How can a small helical protein grip a surface that mixes charged side chains, exposed backbone and nonpolar patches? Each polar group it buries needs a partner to replace the water lost, and each nonpolar group needs a close fit. The target here is an 8-oxo-dGTP diphosphatase from Planctomycetota, and the binder has three helices and a short tail. All structures and binding effects described below are computed, not measured.

Target: MDGETNSRSIRIALEKPSLMCFQSKKEMPAKPTSFGVVAIIRQGDLFLAIRRGESLRAGGMVCFPGGHVEAGEQDSTAVVRECHEELSIDVVPLNEVWKSVTAWGTALSWWTVEPLQPCYPVAHPIEVQEFFWLSLDDMIAHPDLLPGNQVFLEHVKSGGIQL

Starting binder: PSEEARREAERRVLALIERFERISERTSEQFSRGDVPDETQDALFEVRREAKREYERLSRTGESDLARRGARQVYRDARGQEAMLNQV

Computed backbone of the complex, before any changes:
Amino acid sequence: MDGETNSRSIRIALEKPSLMCFQSKKEMPAKPTSFGVVAIIRQGDLFLAIRRGESLRAGGMVCFPGGHVEAGEQDSTAVVRECHEELSIDVVPLNEVWKSVTAWGTALSWWTVEPLQPCYPVAHPIEVQEFFWLSLDDMIAHPDLLPGNQVFLEHVKSGGIQL
Amino acid sequence: PSEEARREAERRVLALIERFERISERTSEQFSRGDVPDETQDALFEVRREAKREYERLSRTGESDLARRGARQVYRDARGQEAMLNQV
Repeated sequence: MDGETNSRSIRIALEKPSLMCFQSKKEMPAKPTSFGVVAIIRQGDLFLAIRRGESLRAGGMVCFPGGHVEAGEQDSTAVVRECHEELSIDVVPLNEVWKSVTAWGTALSWWTVEPLQPCYPVAHPIEVQEFFWLSLDDMIAHPDLLPGNQVFLEHVKSGGIQL
Repeated sequence: PSEEARREAERRVLALIERFERISERTSEQFSRGDVPDETQDALFEVRREAKREYERLSRTGESDLARRGARQVYRDARGQEAMLNQV
């Protein structure tokens, strides 16, 4: 195939709309199919966020720490475990402040947590590419923020979720 | 960079774009039916990783700005699809 044809084809592809937004399922599942937790960690008015490791699904996106709840595990236990695994920090779970369900049925429980002092996070070498301390406004504006995290932060900003 | 290097870069990236388009179409169909199997998610992951490698290579070598932009777009789109599937 000659070089002009390939150049034209690439230019055409760049003009197409992105397919990042899937059509929603017609109906939400009646029961969640899996469970996850999200850890809301603050120091002053800064939130602790991570960039997901590139070797993970959705690698390179920015989000709060968190992960799946294991079989037989309480949400509060899961949030503590995930903070330790991802960031080598020990936290005390404080309050469940929000619940959400993803488009394909993962129920998420969003927890404020208090880090034990001294709090010196160490990113897991595979799971966490880097971590940030970000203001609410900087996190909302981050171009790589996971969509569900943006929804949460908008509720916090509007006063719909009290931290 | 030579004309040959430019043509080679654009051939590789066009193949990557075409592969992503096929995977993306399949993902959209499976998502509308309520389940995207691990095989499709793995294919998205692999295309994202390859797109990042191409973007980084082409950013260093400058062989084709068009190819570089194509690779960047595949990376961003594949990552976005993974993000919609994996929100925890």

Each trial mutates the best design so far, initially the starting binder, and is compared with it. Mutations carry forward only where stated.

Q: What does Q41D/A83Q/L85Y do in helices 2 and 3?

A: Predicted binding is greatly reduced, and the binder cannot be placed reliably. Originally, binder Q41 hydrogen-bonds to target R57, A83 sits against target M61, and L85 meets target F22 and W104. The larger side chains at 83 and 85 may crowd these partners, but no mutation can be blamed individually.

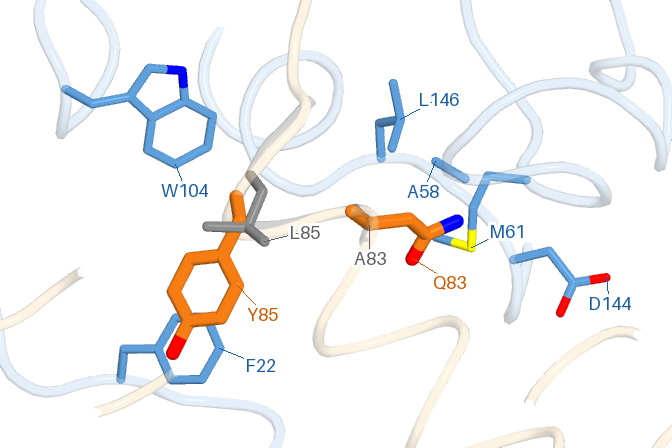
A83Q and L85Y are laid onto the earlier pose near target F22, M61 and W104, with old side chains gray, new ones orange and target residues blue. Here and below, any dashes link polar atoms that lie close in one sampled model; the discussion ignores those that don't recur across predictions.

Q: What follows from S28R in helix 1?

A: Predicted binding is essentially unchanged. The serine only grazes target F22, while the longer arginine rests against it. The added contact brings no evident benefit.

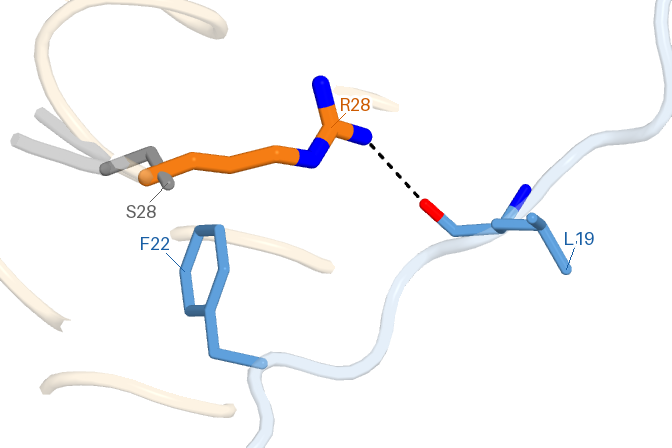
S28R is shown with target L19 and F22.

Q: How does L66V/E82D/Q87N, in helix 3 and the tail, fare?

A: It ranks worse, with an uncertain pose. Binder L66 had nestled against target S7, I10 and R11, and E82 had hydrogen-bonded to the backbone of target A58, while Q87 made only glancing contacts. Every replacement is shorter, so lost reach is a plausible cause.

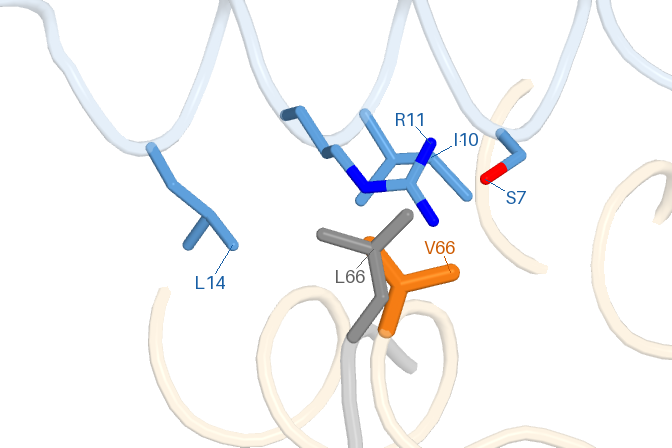
L66V is shown with target S7, I10, R11 and L14.

Q: What about D77F/E82Y/N86T, also in helix 3 and the tail?

A: The modelled interface deteriorates sharply, leaving no dependable pose. Aromatic rings replace binder carboxylates that hydrogen-bonded to target S18 and the A58 backbone, and may suit those polar partners poorly. Binder N86, which lay against target R57, changes too, so the cause is unresolved.

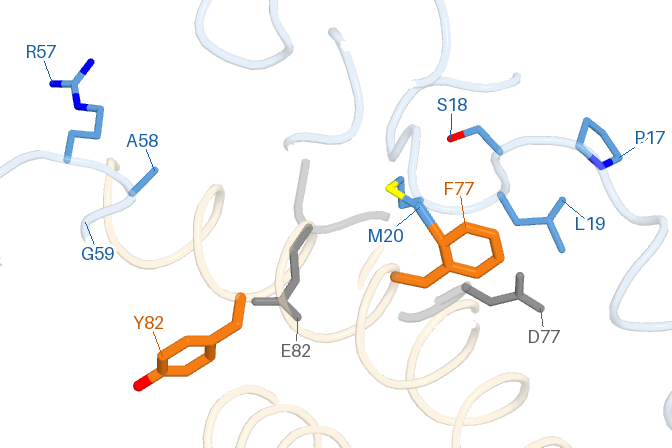
D77F and E82Y are shown with target S18, L19, R57 and A58.

Q: What happens with F31Y/K52I/L66E, one mutation per helix?

A: The set is predicted to weaken binding, and its placement is doubtful. Binder F31, which contacted target F22 and W104, gains a hydroxyl. Isoleucine cannot keep K52's salt bridge to target E54, and position 66 acquires a charge where leucine met target I10. Any of these could be costly.

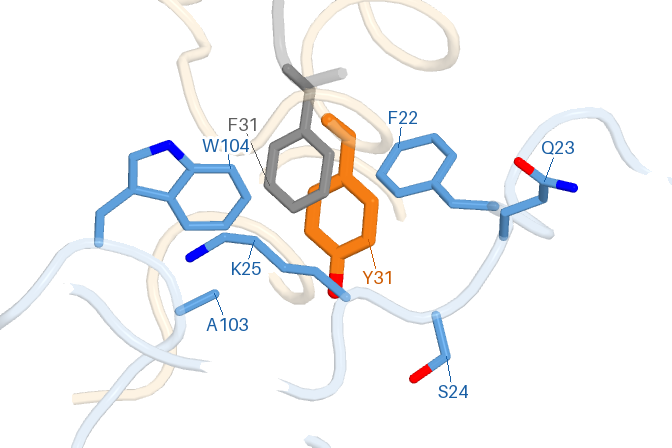
F31Y is shown with target F22, Q23 and W104.

Q: What is the effect of F45V/R49L/D77E in helices 2 and 3?

A: Predicted binding is greatly improved, and this becomes the best design so far. Where binder F45 lay against target S55 and L56, the smaller valine meets target R57. L49 keeps the arginine's contact with target E54 and adds target S55. E77 retains the hydrogen bond to target S18 and, one carbon longer, also bonds to the backbone of target L19.

Elsewhere, the binder's tail gains a backbone hydrogen bond to target G148, while binder R79 loses hold of target G60. A better fit against both target loops may explain the gain, but the credit belongs to the three mutations together.

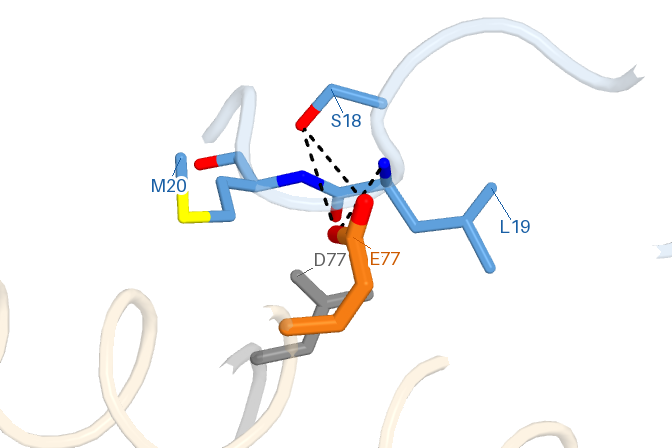
D77E is shown with target S18, L19 and M20.

Q: How does F31K/R69K/E82M, in helices 1 and 3, compare?

A: It ranks far worse and yields no trustworthy pose. Binder F31 had rested on target F22, Q23 and S24, and R69 on target L14. Lysine at 31 trades a ring for a charge, and methionine at 82 cannot reproduce the carboxylate's bond to the target A58 backbone. Either may contribute.

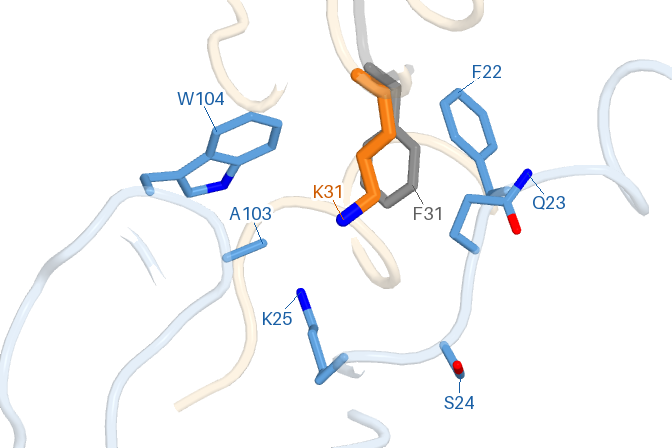
F31K is shown with target F22, Q23, S24 and W104.

Q: What does R79Y do in helix 3?

A: It is predicted to be damaging. Tyrosine keeps the contact with target M61 and removes a positive charge from beside target R51, but the salt bridge to target D144 becomes a hydrogen bond. Binder R48 also loses its salt bridge to target E54. The ionic pairs appear to be worth more than relief from the nearby like charge.

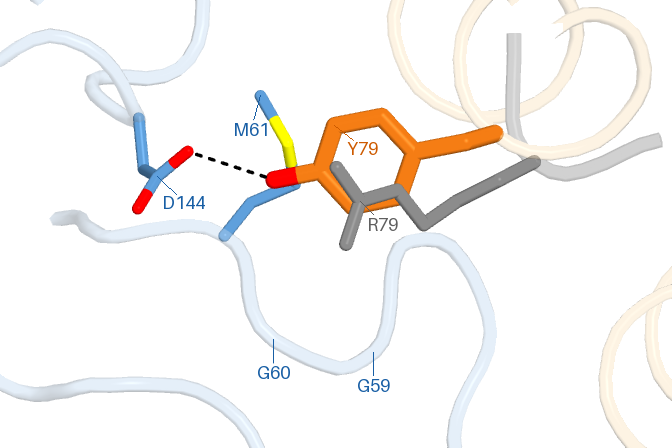
R79Y is shown with target G60, M61 and D144.

Q: And R79K/M84H/Q87E, in helix 3 and the tail?

A: The combination is predicted to be tolerated, without a gain. Binder K79 preserves the salt bridge to target D144 and hydrogen-bonds to the target G60 backbone, consistent with positive charge being useful here. H84 touches target F22 as methionine did. E87 adds contacts with target T102 and A103, including a hydrogen bond to the latter's backbone.

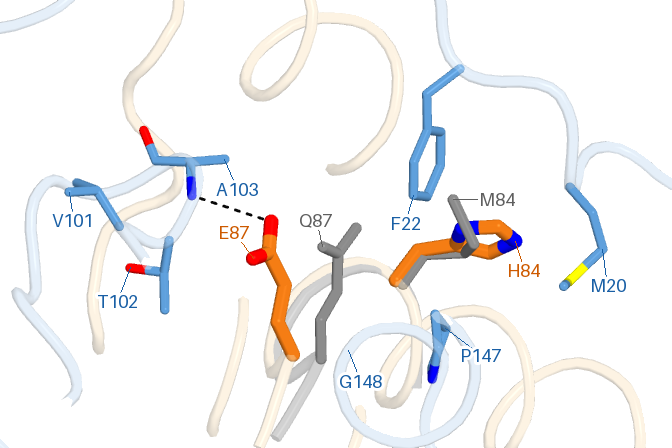
Q87E and M84H are shown with target F22, T102, A103 and G148.

Q: What comes of R7E/R48A/Q87E, in helices 1 and 2 and the tail?

A: The modelled interface deteriorates. Binder R48 had formed a salt bridge to target E54 and hydrogen bonds to the backbone of target E54 and L56, whereas alanine makes no lasting contact. Binder R79 takes over those bonds but leaves target M61. E7 still touches target G3, and position 87 keeps its backbone bond to target G148, making R48A the likeliest cause.

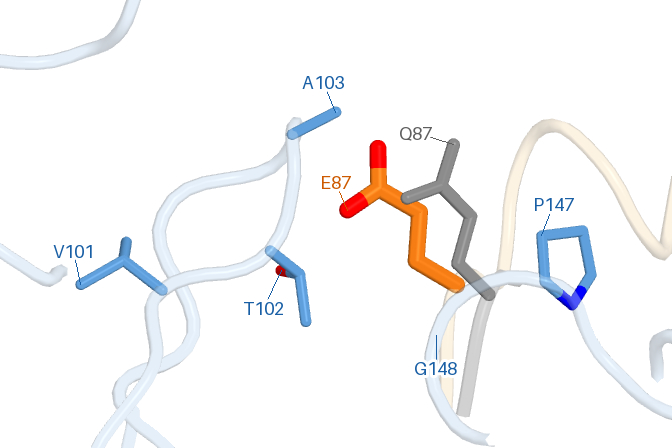
Q87E is shown with target T102, A103 and G148.

Q: Does Q81M in helix 3 make a difference?

A: It ranks about the same. Methionine lies against target M20 and F22 just as glutamine does, suggesting that the amide is dispensable. Binder F20 and S24 gain contact with target M20, while binder R69 leaves target L14.

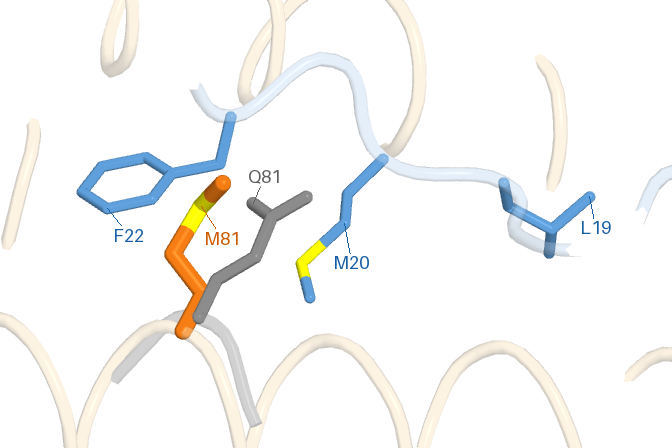
Q81M is shown with target L19, M20 and F22.

Q: How does V45T/R69V/A83L fare in helices 2 and 3?

A: It is predicted to weaken binding severely, and the pose is unreliable. The set adds a hydroxyl where binder V45 met target R57, shortens the side chain that reached target L14, and enlarges the alanine facing target M61. As with A83Q, crowding at 83 is possible but unproven.

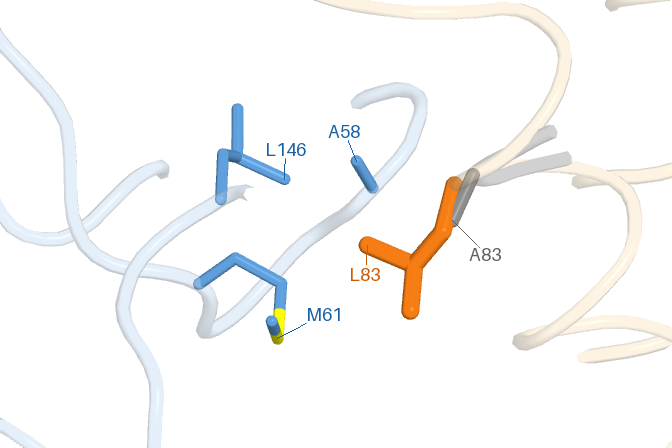
A83L is shown with target A58, M61 and L146.

Q: What results from R48L/E77R/Q81F in the same helices?

A: Predicted binding is greatly reduced, with no convincing placement. Leucine cannot supply binder R48's polar bonds around target E54. Arginine at 77 reverses the charge of a group that bonded to target S18 and L19, and a ring replaces the glutamine beside target M20 and F22. The polar losses are plausible causes.

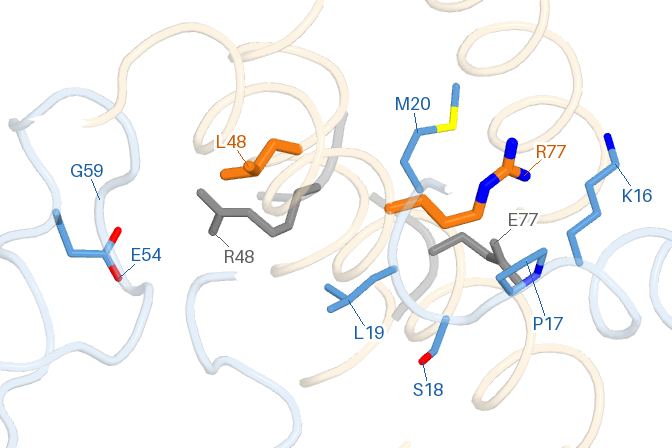
E77R and R48L are shown with target S18, L19, E54 and G59.

Q: What if the combination is R48A/Q81F/Q87E?

A: It ranks worse. Binder F81 keeps the contacts with target M20 and F22, so a ring can fit there. A48 again lacks the arginine's bonds, binder R79 again leaves target M61, and E87 loses the backbone bond to target G148. The recurring pattern points toward R48, though it is never mutated alone.

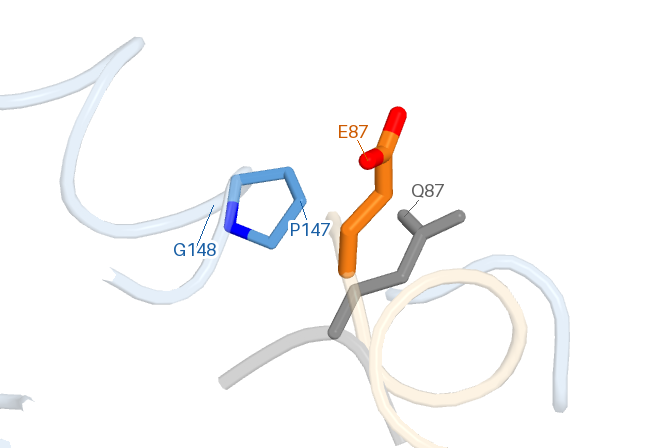
Q87E is shown with target P147 and G148.

Q: What does E21D do in helix 1?

A: Predicted binding is about the same. The shorter acid loses the salt bridge to target K16, and binder R6 and E10 lose their hydrogen bonds to target S7, while binder Y75 gains contact with target E54. The bridge to K16 seems to contribute little.

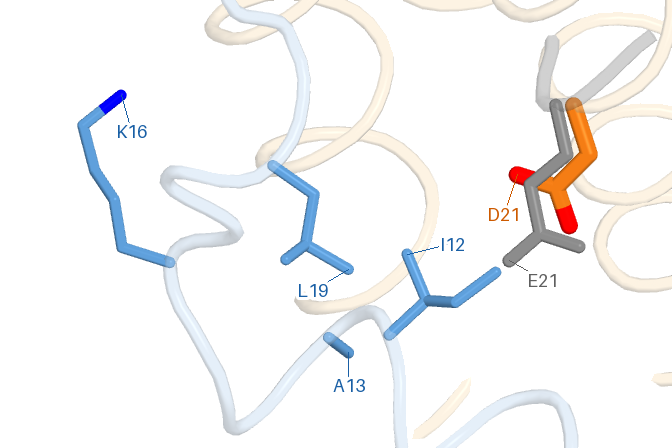
E21D is shown with target A13, K16 and L19.

Q: What is the effect of N86V in the tail?

A: It is predicted to strengthen binding, and the variant becomes the best design so far. Asparagine only brushes target R57, A58 and L146, whereas valine settles against A58 and L146, a nonpolar pair that probably suits its methyl groups. Binder R79 regains its hydrogen bond to the target G60 backbone, and binder Q87 exchanges its bond to target G148 for one to target T106. The similarly shaped threonine appeared only alongside other mutations, so it offers no clean comparison.

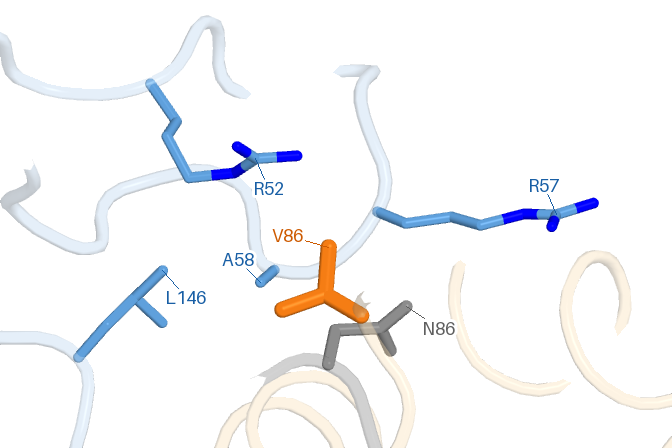
N86V is shown with target R57, A58 and L146.

Q: How does E10M/S24P/E82K, in helices 1 and 3, compare?

A: It is predicted to be highly damaging, and the binder's position is uncertain. Methionine gives up binder E10's hydrogen bond to target S7. Binder S24 had no persistent target contact, but proline could disrupt its helix. Lysine reverses the charge that faced the target A58 backbone. These effects cannot be separated.

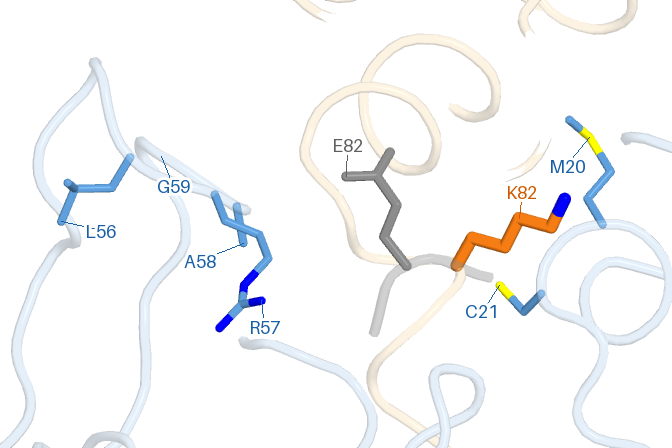
E82K is shown with target R57, A58 and G59.

Q: What happens with E21K/Q73V/M84L in the same helices?

A: The set is predicted to be tolerated, with no gain. Binder K21 puts a like charge beside target K16, again suggesting that the original salt bridge is expendable. V73 keeps glutamine's contact with target L14, and L84 rests on target F22 where methionine had only fleeting contacts.

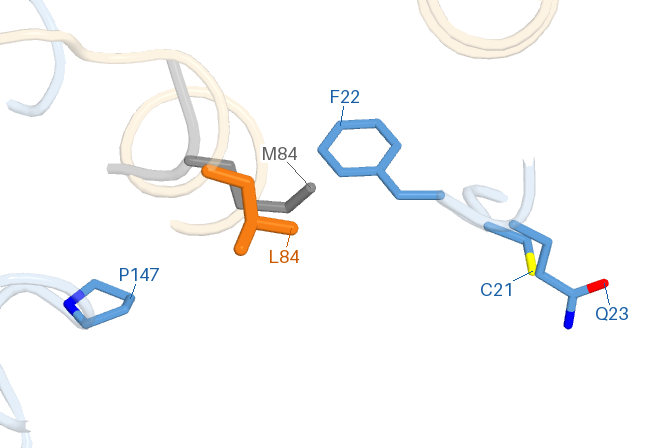
M84L is shown with target C21, F22, Q23 and P147.

The best design overall carries F45V/R49L/D77E/N86V. It ranks far better than the start, and its interface is predicted with confidence.

Final binder: PSEEARREAERRVLALIERFERISERTSEQFSRGDVPDETQDALVEVRLEAKREYERLSRTGESDLARRGARQVYREARGQEAMLVQV

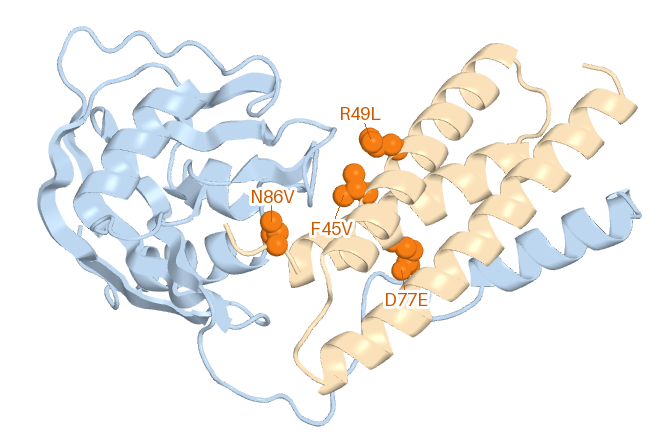
The final complex shows the target in pale blue, the binder in pale orange and the side chains that differ from the start as orange spheres.

The predictions favor a binder that pairs the target's charges and exposed backbone while fitting compact nonpolar groups alongside them. The clearest evidence, from single mutations, supports valine at binder position 86 against target A58 and L146, and a positive side chain at 79 facing target D144. Combined mutations support arginine at 48 for target E54 and its neighboring backbone, and V45, L49 and E77 as a group, facing target R57, E54 and S18 respectively.

More tentatively, the predictions favor keeping binder E82 for the target A58 backbone, small A83 against target M61, F31 and L85 against target W104, and L66 against target I10. Every variant altering these ranks lower, but always with other mutations present. Binder positions 21, 28, 73, 81 and 84 appear more permissive. The changes to avoid are removing the charge at 48 or 79, shortening or replacing the acid at 82, and adding bulk at 83.